# Mutating a minibinder against UPF0102 protein EYP82_06260

The target is UPF0102 protein EYP82_06260, from Aquificota.

Target sequence: MNKRKIGIQKENLAVNYLKNKGYKIIKQNFYTKYGEIDIIAKNKDTLVFIEVRSKSYNKFGTPEETINKTKQRKIINTAKIFLKNYNLDFEEIRFDVIAIFEENINHIENAFHLE

Starting binder sequence: SLRERLKAEARELFRKFRAKMPELFGDLTEEEADQQVEDAFDDDDAYERFRGMLEDTIEIAARQDPELAAVLRRDFDAIMALIDAAAEQ

Predicted starting complex, target first:
Amino acid sequence: MNKRKIGIQKENLAVNYLKNKGYKIIKQNFYTKYGEIDIIAKNKDTLVFIEVRSKSYNKFGTPEETINKTKQRKIINTAKIFLKNYNLDFEEIRFDVIAIFEENINHIENAFHLE
Amino acid sequence: SLRERLKAEARELFRKFRAKMPELFGDLTEEEADQQVEDAFDDDDAYERFRGMLEDTIEIAARQDPELAAVLRRDFDAIMALIDAAAEQ
């Protein structure tokens, strides 16, 4: 199975979802030496950094919607480079997760914080 | 082998690319950088991330110094041509 093609399909679903919710898409697939951010979007005065993923389940069949700390650190460091190099007007930032299974979307706002 | 020579050339070109943008790459070790090139030869997802990182670096450079961005673009084109050539083997 080609993970890149599946990832592109999920990102497109997430982008459409966000646009329908009134978000403006700023950048897709921003990459640095630290990692990547799948979607950067703006909702009113909030700049939102979004990780898109498949819904996952632990070995007990229970949904796992958290991002491990190593991945959080990569996303945070990548976001800092974006903020330093892109001059955007905003009042706050937010880190979200969009988890997708087939076409079902679970949007988790404030999935993690800088702290 | 041809593949190993292409990798060595890509690593050297990426070193030159990184040297032109030290504020984005200055704390990346030679071992980490070499590994990113190696991964880009061997894994489609790593390839895409590597390509995207170089393109985003060029975009950042272009906002400050278009001549630098043009030089980086030439490095980028050469690096990606080496990786693409290895995929044809």

All structures and changes in binding described here are computed predictions, not laboratory measurements.

## 1. Arginine in place of Gln36

The first design puts arginine in place of Gln36, a residue in the binder's second helix that only grazes target Lys33. With this mutation, the modelled complex seems more loosely bound, and the starting sequence remains the working design. No reliable pose emerges, but a positive side chain beside the lysine may be repelled.

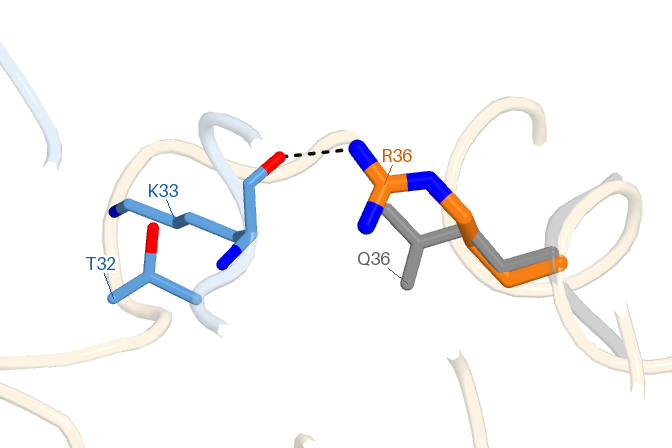
Arginine (orange) in place of binder Gln36 (gray), with target Thr32 and Lys33 (blue). These views use one predicted model apiece and draw its polar contacts as dashes; the description keeps to bonds found in a majority of the models.

## 2. Valine in place of Ile60

Valine replaces Ile60, which sits in binder helix 3 against target Phe30, Asn85 and Tyr86. Compared with the working design, its predicted binding is judged worse, and isoleucine stays. The new contacts are uncertain. Valine keeps the branching but is a carbon smaller, so it may fit this largely aromatic patch less closely.

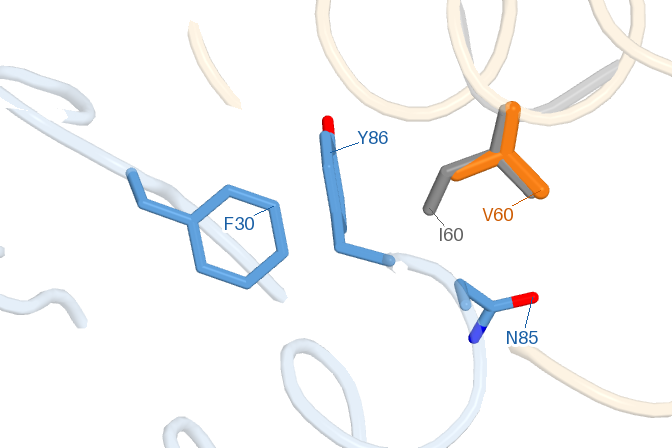
Valine in place of binder Ile60, overlaid on the earlier pose, with target Phe30, Asn85 and Tyr86.

## 3. Histidine in place of Glu48

Histidine replaces Glu48 of binder helix 3, which lies against target Arg4 and forms a salt bridge with it. Predicted binding is enhanced, and this becomes the working design. His48 still rests against Arg4, now with a hydrogen bond. The ring may suit the arginine's flat guanidinium group, though the contacts alone do not explain why this outweighs a salt bridge.

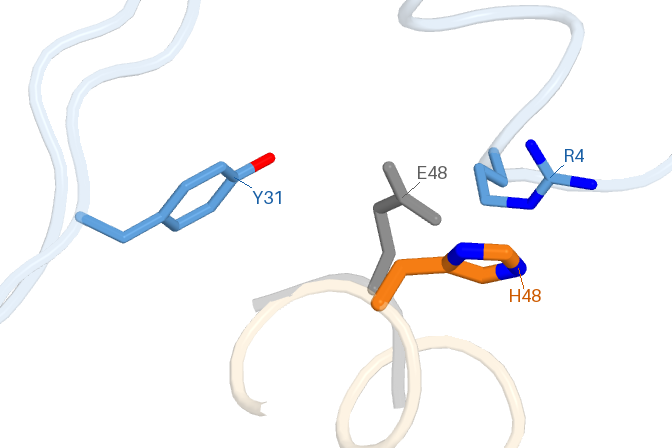
Histidine in place of binder Glu48, with target Arg4 and Tyr31.

## 4. Alanine in place of Leu24

Alanine replaces Leu24, a binder loop residue in light contact with target Lys33, Ile81 and Asn85. The modelled complex seems far more loosely bound, so the mutation is dropped. The binder cannot be placed with confidence. Such faint contacts hardly explain the loss; leucine may instead help hold the loop in shape.

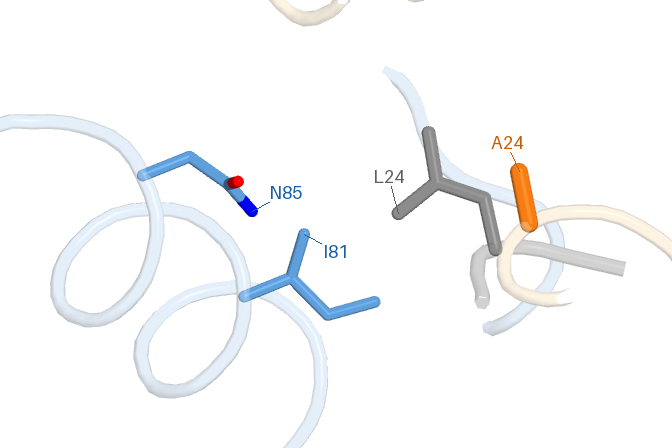
Alanine in place of binder Leu24, with target Ile81 and Asn85.

## 5. Methionine in place of Asp56

Methionine replaces Asp56 in binder helix 3. On the target, the aspartate forms a salt bridge with Lys27, rests against Phe30 and hydrogen-bonds to the Tyr31 backbone. Predicted binding is judged far worse than the working design's, and Asp56 stays. There is no dependable pose, but an uncharged, hydrophobic side chain probably cannot replace those polar interactions.

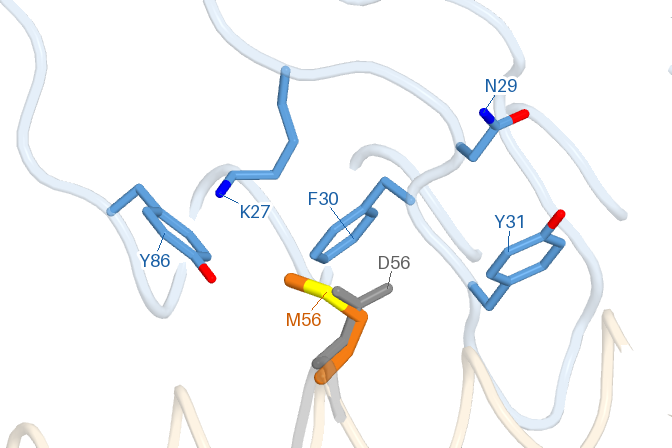
Methionine in place of binder Asp56, with target Lys27, Asn29, Phe30, Tyr31 and Tyr86.

## 6. Leucine in place of Ile60

This design has leucine in place of binder Ile60, the side chain lying against target Phe30, Asn85 and Tyr86. Predicted binding is greatly diminished, and the working design is unchanged. Leucine's contacts are unresolved. As the two residues are isomers, this result and the valine one suggest that the position needs isoleucine's shape as well as its size.

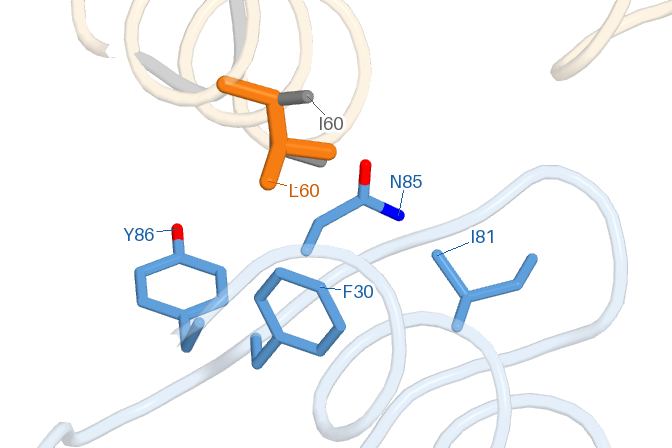
Leucine in place of binder Ile60, overlaid on the earlier pose, with target Phe30, Ile81, Asn85 and Tyr86.

## 7. Leucine in place of Gly52

Leucine replaces Gly52, where binder helix 3 just brushes target Tyr31. With this mutation, the modelled complex seems much more loosely bound, so glycine is kept. No trustworthy pose results. A bulky side chain here may keep the helix from approaching the target strand.

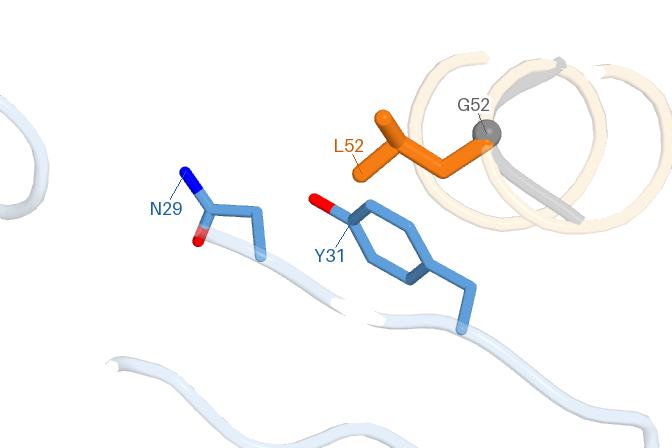
Leucine in place of binder Gly52, overlaid on the earlier pose, with target Asn29 and Tyr31.

## 8. Arginine in place of Asp56

Arginine replaces binder Asp56, the partner of target Lys27, Phe30 and the Tyr31 backbone. Against the working design, computed binding is judged far worse, and the mutation is discarded. The binding mode is uncertain, but reversing the charge probably turns attraction to Lys27 into repulsion.

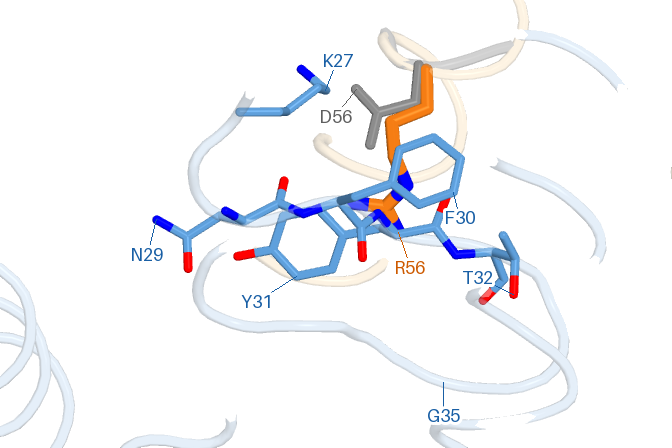
Arginine in place of binder Asp56, overlaid on the earlier pose, with target residues including Lys27, Phe30 and Tyr31.

## 9. Phenylalanine in place of Gln36

Phenylalanine replaces Gln36 of binder helix 2, which scarcely reaches target Lys33. Predicted binding is greatly enhanced, and Phe36 joins His48 in the working design. The ring now lies against Lys33. It probably offers a broad surface to the lysine's hydrocarbon stem, without the like charge that arginine brings.

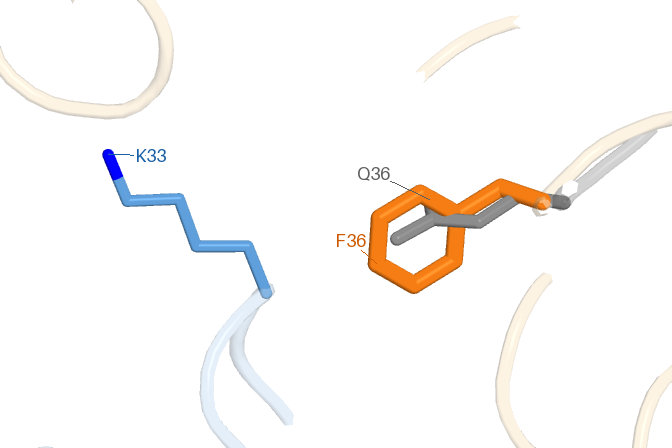
Phenylalanine in place of binder Gln36, with target Lys33.

## 10. Arginine in place of Glu55

Arginine replaces Glu55, a residue of binder helix 3 with no consistent target contact. The modelled complex seems more tightly bound, and Arg55 is carried forward. It has no regular partner on the target either, so direct contacts do not explain the gain.

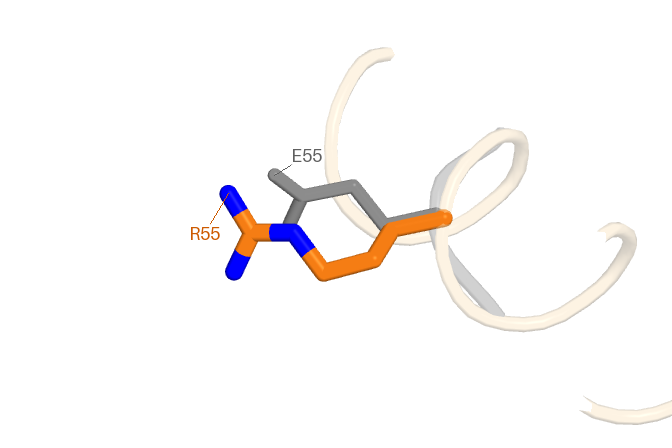
Arginine in place of binder Glu55, with no target residue near enough to show.

## 11. Asparagine in place of Asp56

Asparagine replaces binder Asp56, which pairs with target Lys27 and contacts Phe30 and the Tyr31 backbone. Predicted binding is judged far worse, and the working design stands. Asn56 keeps the Phe30 contact and the backbone hydrogen bond but loses the salt bridge. Hydrogen bonds also disappear between binder His48 and target Arg4, and between binder Arg63 and the target's Asn85 backbone. Because asparagine is nearly aspartate's shape, the negative charge is probably what matters.

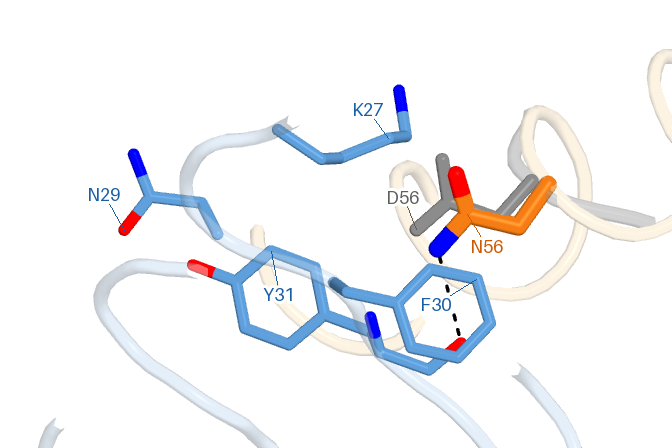
Asparagine in place of binder Asp56, with target Lys27, Asn29, Phe30 and Tyr31.

## 12. Tyrosine in place of Arg49

Tyrosine replaces Arg49, which reaches from binder helix 3 to target Tyr31 and Glu36. Predicted binding is preserved, and the mutation is not adopted. Tyr49 lies against target Tyr31, Thr32 and Gly35, hydrogen-bonding to the backbone at Thr32 and Gly35. Binder Arg55 gains a hydrogen bond to the target's Asn29 backbone but also nears the like charge of target Lys27. These gains and costs may cancel.

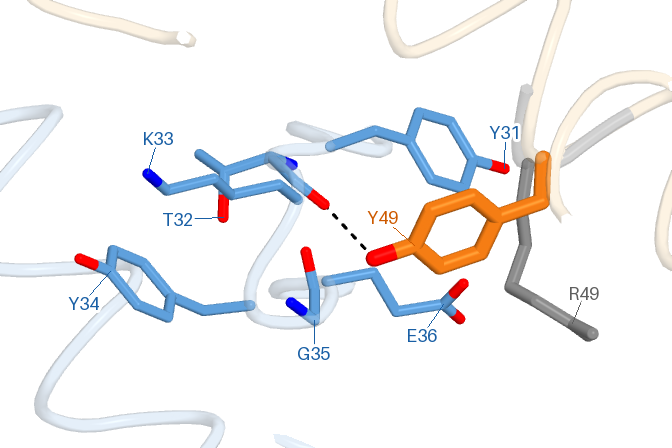
Tyrosine in place of binder Arg49, with target Tyr31 through Glu36.

## 13. Tyrosine in place of Phe25

Tyrosine replaces Phe25, a binder loop residue that skims target Lys33. The modelled complex seems about as tightly bound, so Phe25 stays. Tyr25 makes the same marginal contact, suggesting that its hydroxyl adds little.

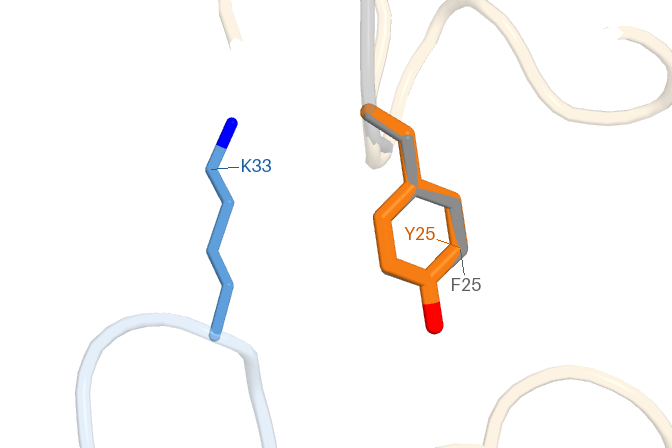
Tyrosine in place of binder Phe25, with target Lys33.

## 14. Serine in place of Asp65

Serine replaces Asp65, a binder loop residue without lasting target contact. Predicted binding is judged equivalent to that of the working design, which is retained. Ser65 does not engage the target either. Binder Arg55 gains a hydrogen bond to the target's Asn29 backbone while approaching the positive Lys27, and binder Arg63 loses its bond to the target's Asn85 backbone. These shifts appear to have little net effect.

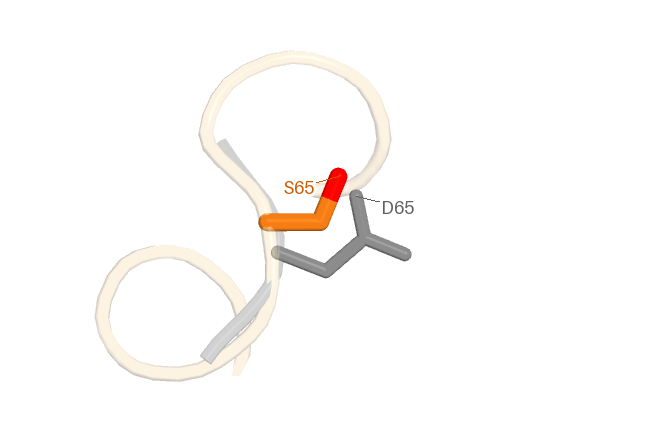
Serine in place of binder Asp65, with no target residue near enough to show.

## 15. Lysine in place of Asp56

Lysine replaces binder Asp56, which engages target Lys27, Phe30 and the Tyr31 backbone. Predicted binding is sharply diminished, and aspartate is kept. No reliable pose is found. As with arginine, the likely cause is a positive charge facing Lys27 where the salt bridge used to be.

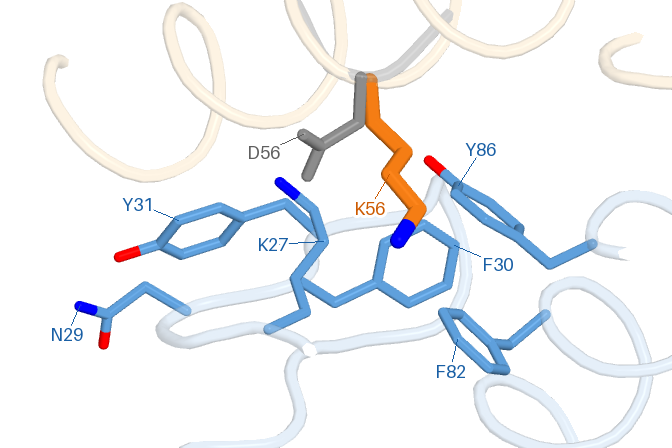
Lysine in place of binder Asp56, overlaid on the earlier pose, with target residues including Lys27, Phe30 and Tyr31.

## 16. Glutamate in place of Leu2

Glutamate replaces Leu2 in binder helix 1, which makes no persistent target contact. The modelled complex seems just as tightly bound, and Leu2 stays. Glu2 also finds no target partner, which probably explains why the added charge matters little.

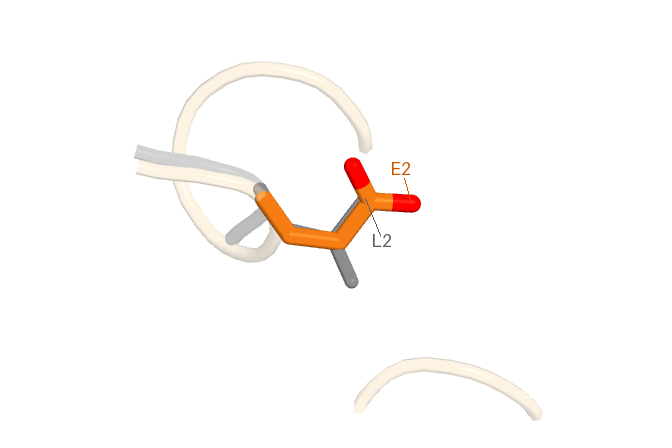
Glutamate in place of binder Leu2, with no target residue near enough to show.

## 17. Valine in place of Leu82

Valine replaces Leu82 in binder helix 4, away from the interface. Computed binding is judged equivalent, and the working design is unchanged. Val82 likewise stays clear of the target, so the smaller side chain presumably leaves the interface undisturbed.

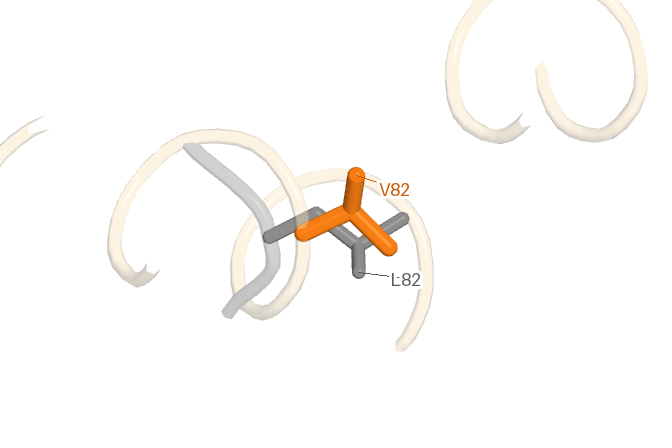
Valine in place of binder Leu82, with no target residue near enough to show.

## The final design

The best design is the one from design 10, carrying Phe36, His48 and Arg55. It is predicted to bind far better than the starting sequence, and its interface is modelled with confidence.

Final binder sequence: SLRERLKAEARELFRKFRAKMPELFGDLTEEEADQFVEDAFDDDDAYHRFRGMLRDTIEIAARQDPELAAVLRRDFDAIMALIDAAAEQ

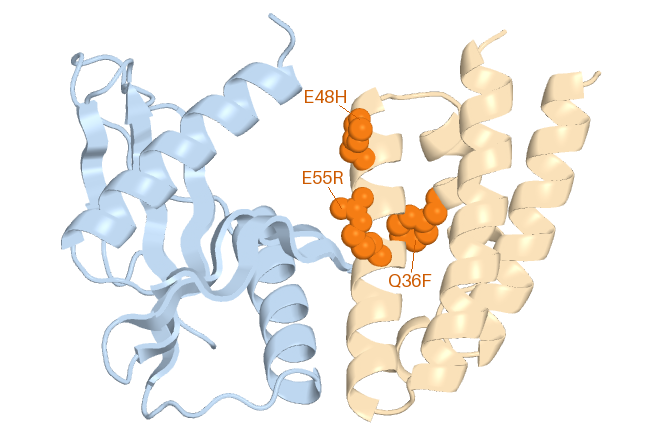
The final complex, with the target in pale blue, the binder in pale orange and the mutated side chains as orange spheres.

## What this target wants from a binder

The predictions favor a closely fitted helix 3. Binder position 56 wants aspartate, which pairs with target Lys27 and bonds to the Tyr31 backbone. Position 60 favors isoleucine against target Phe30, Asn85 and Tyr86, and position 52 favors glycine over leucine. Binder Met53, Glu59 and Arg63 also contact the target, but their preferences are untested.

Near the target's Lys33 and Arg4, the predictions favor rings: phenylalanine at binder position 36 and histidine at 48, respectively. They also favor keeping binder Leu24, whose backbone bonds to target Lys33 in the final model, where binder Asp27 and Leu28 meet the same lysine. Arginine is preferred to glutamate at binder position 55 for reasons the contacts leave open, and position 49 accepts arginine or tyrosine.

The binder mutations that the predictions advise against are neutral or positive residues at 56, valine or leucine at 60, bulk at 52, alanine at 24 and arginine at 36. Those tried at 2, 25, 65 and 82 make little predicted difference.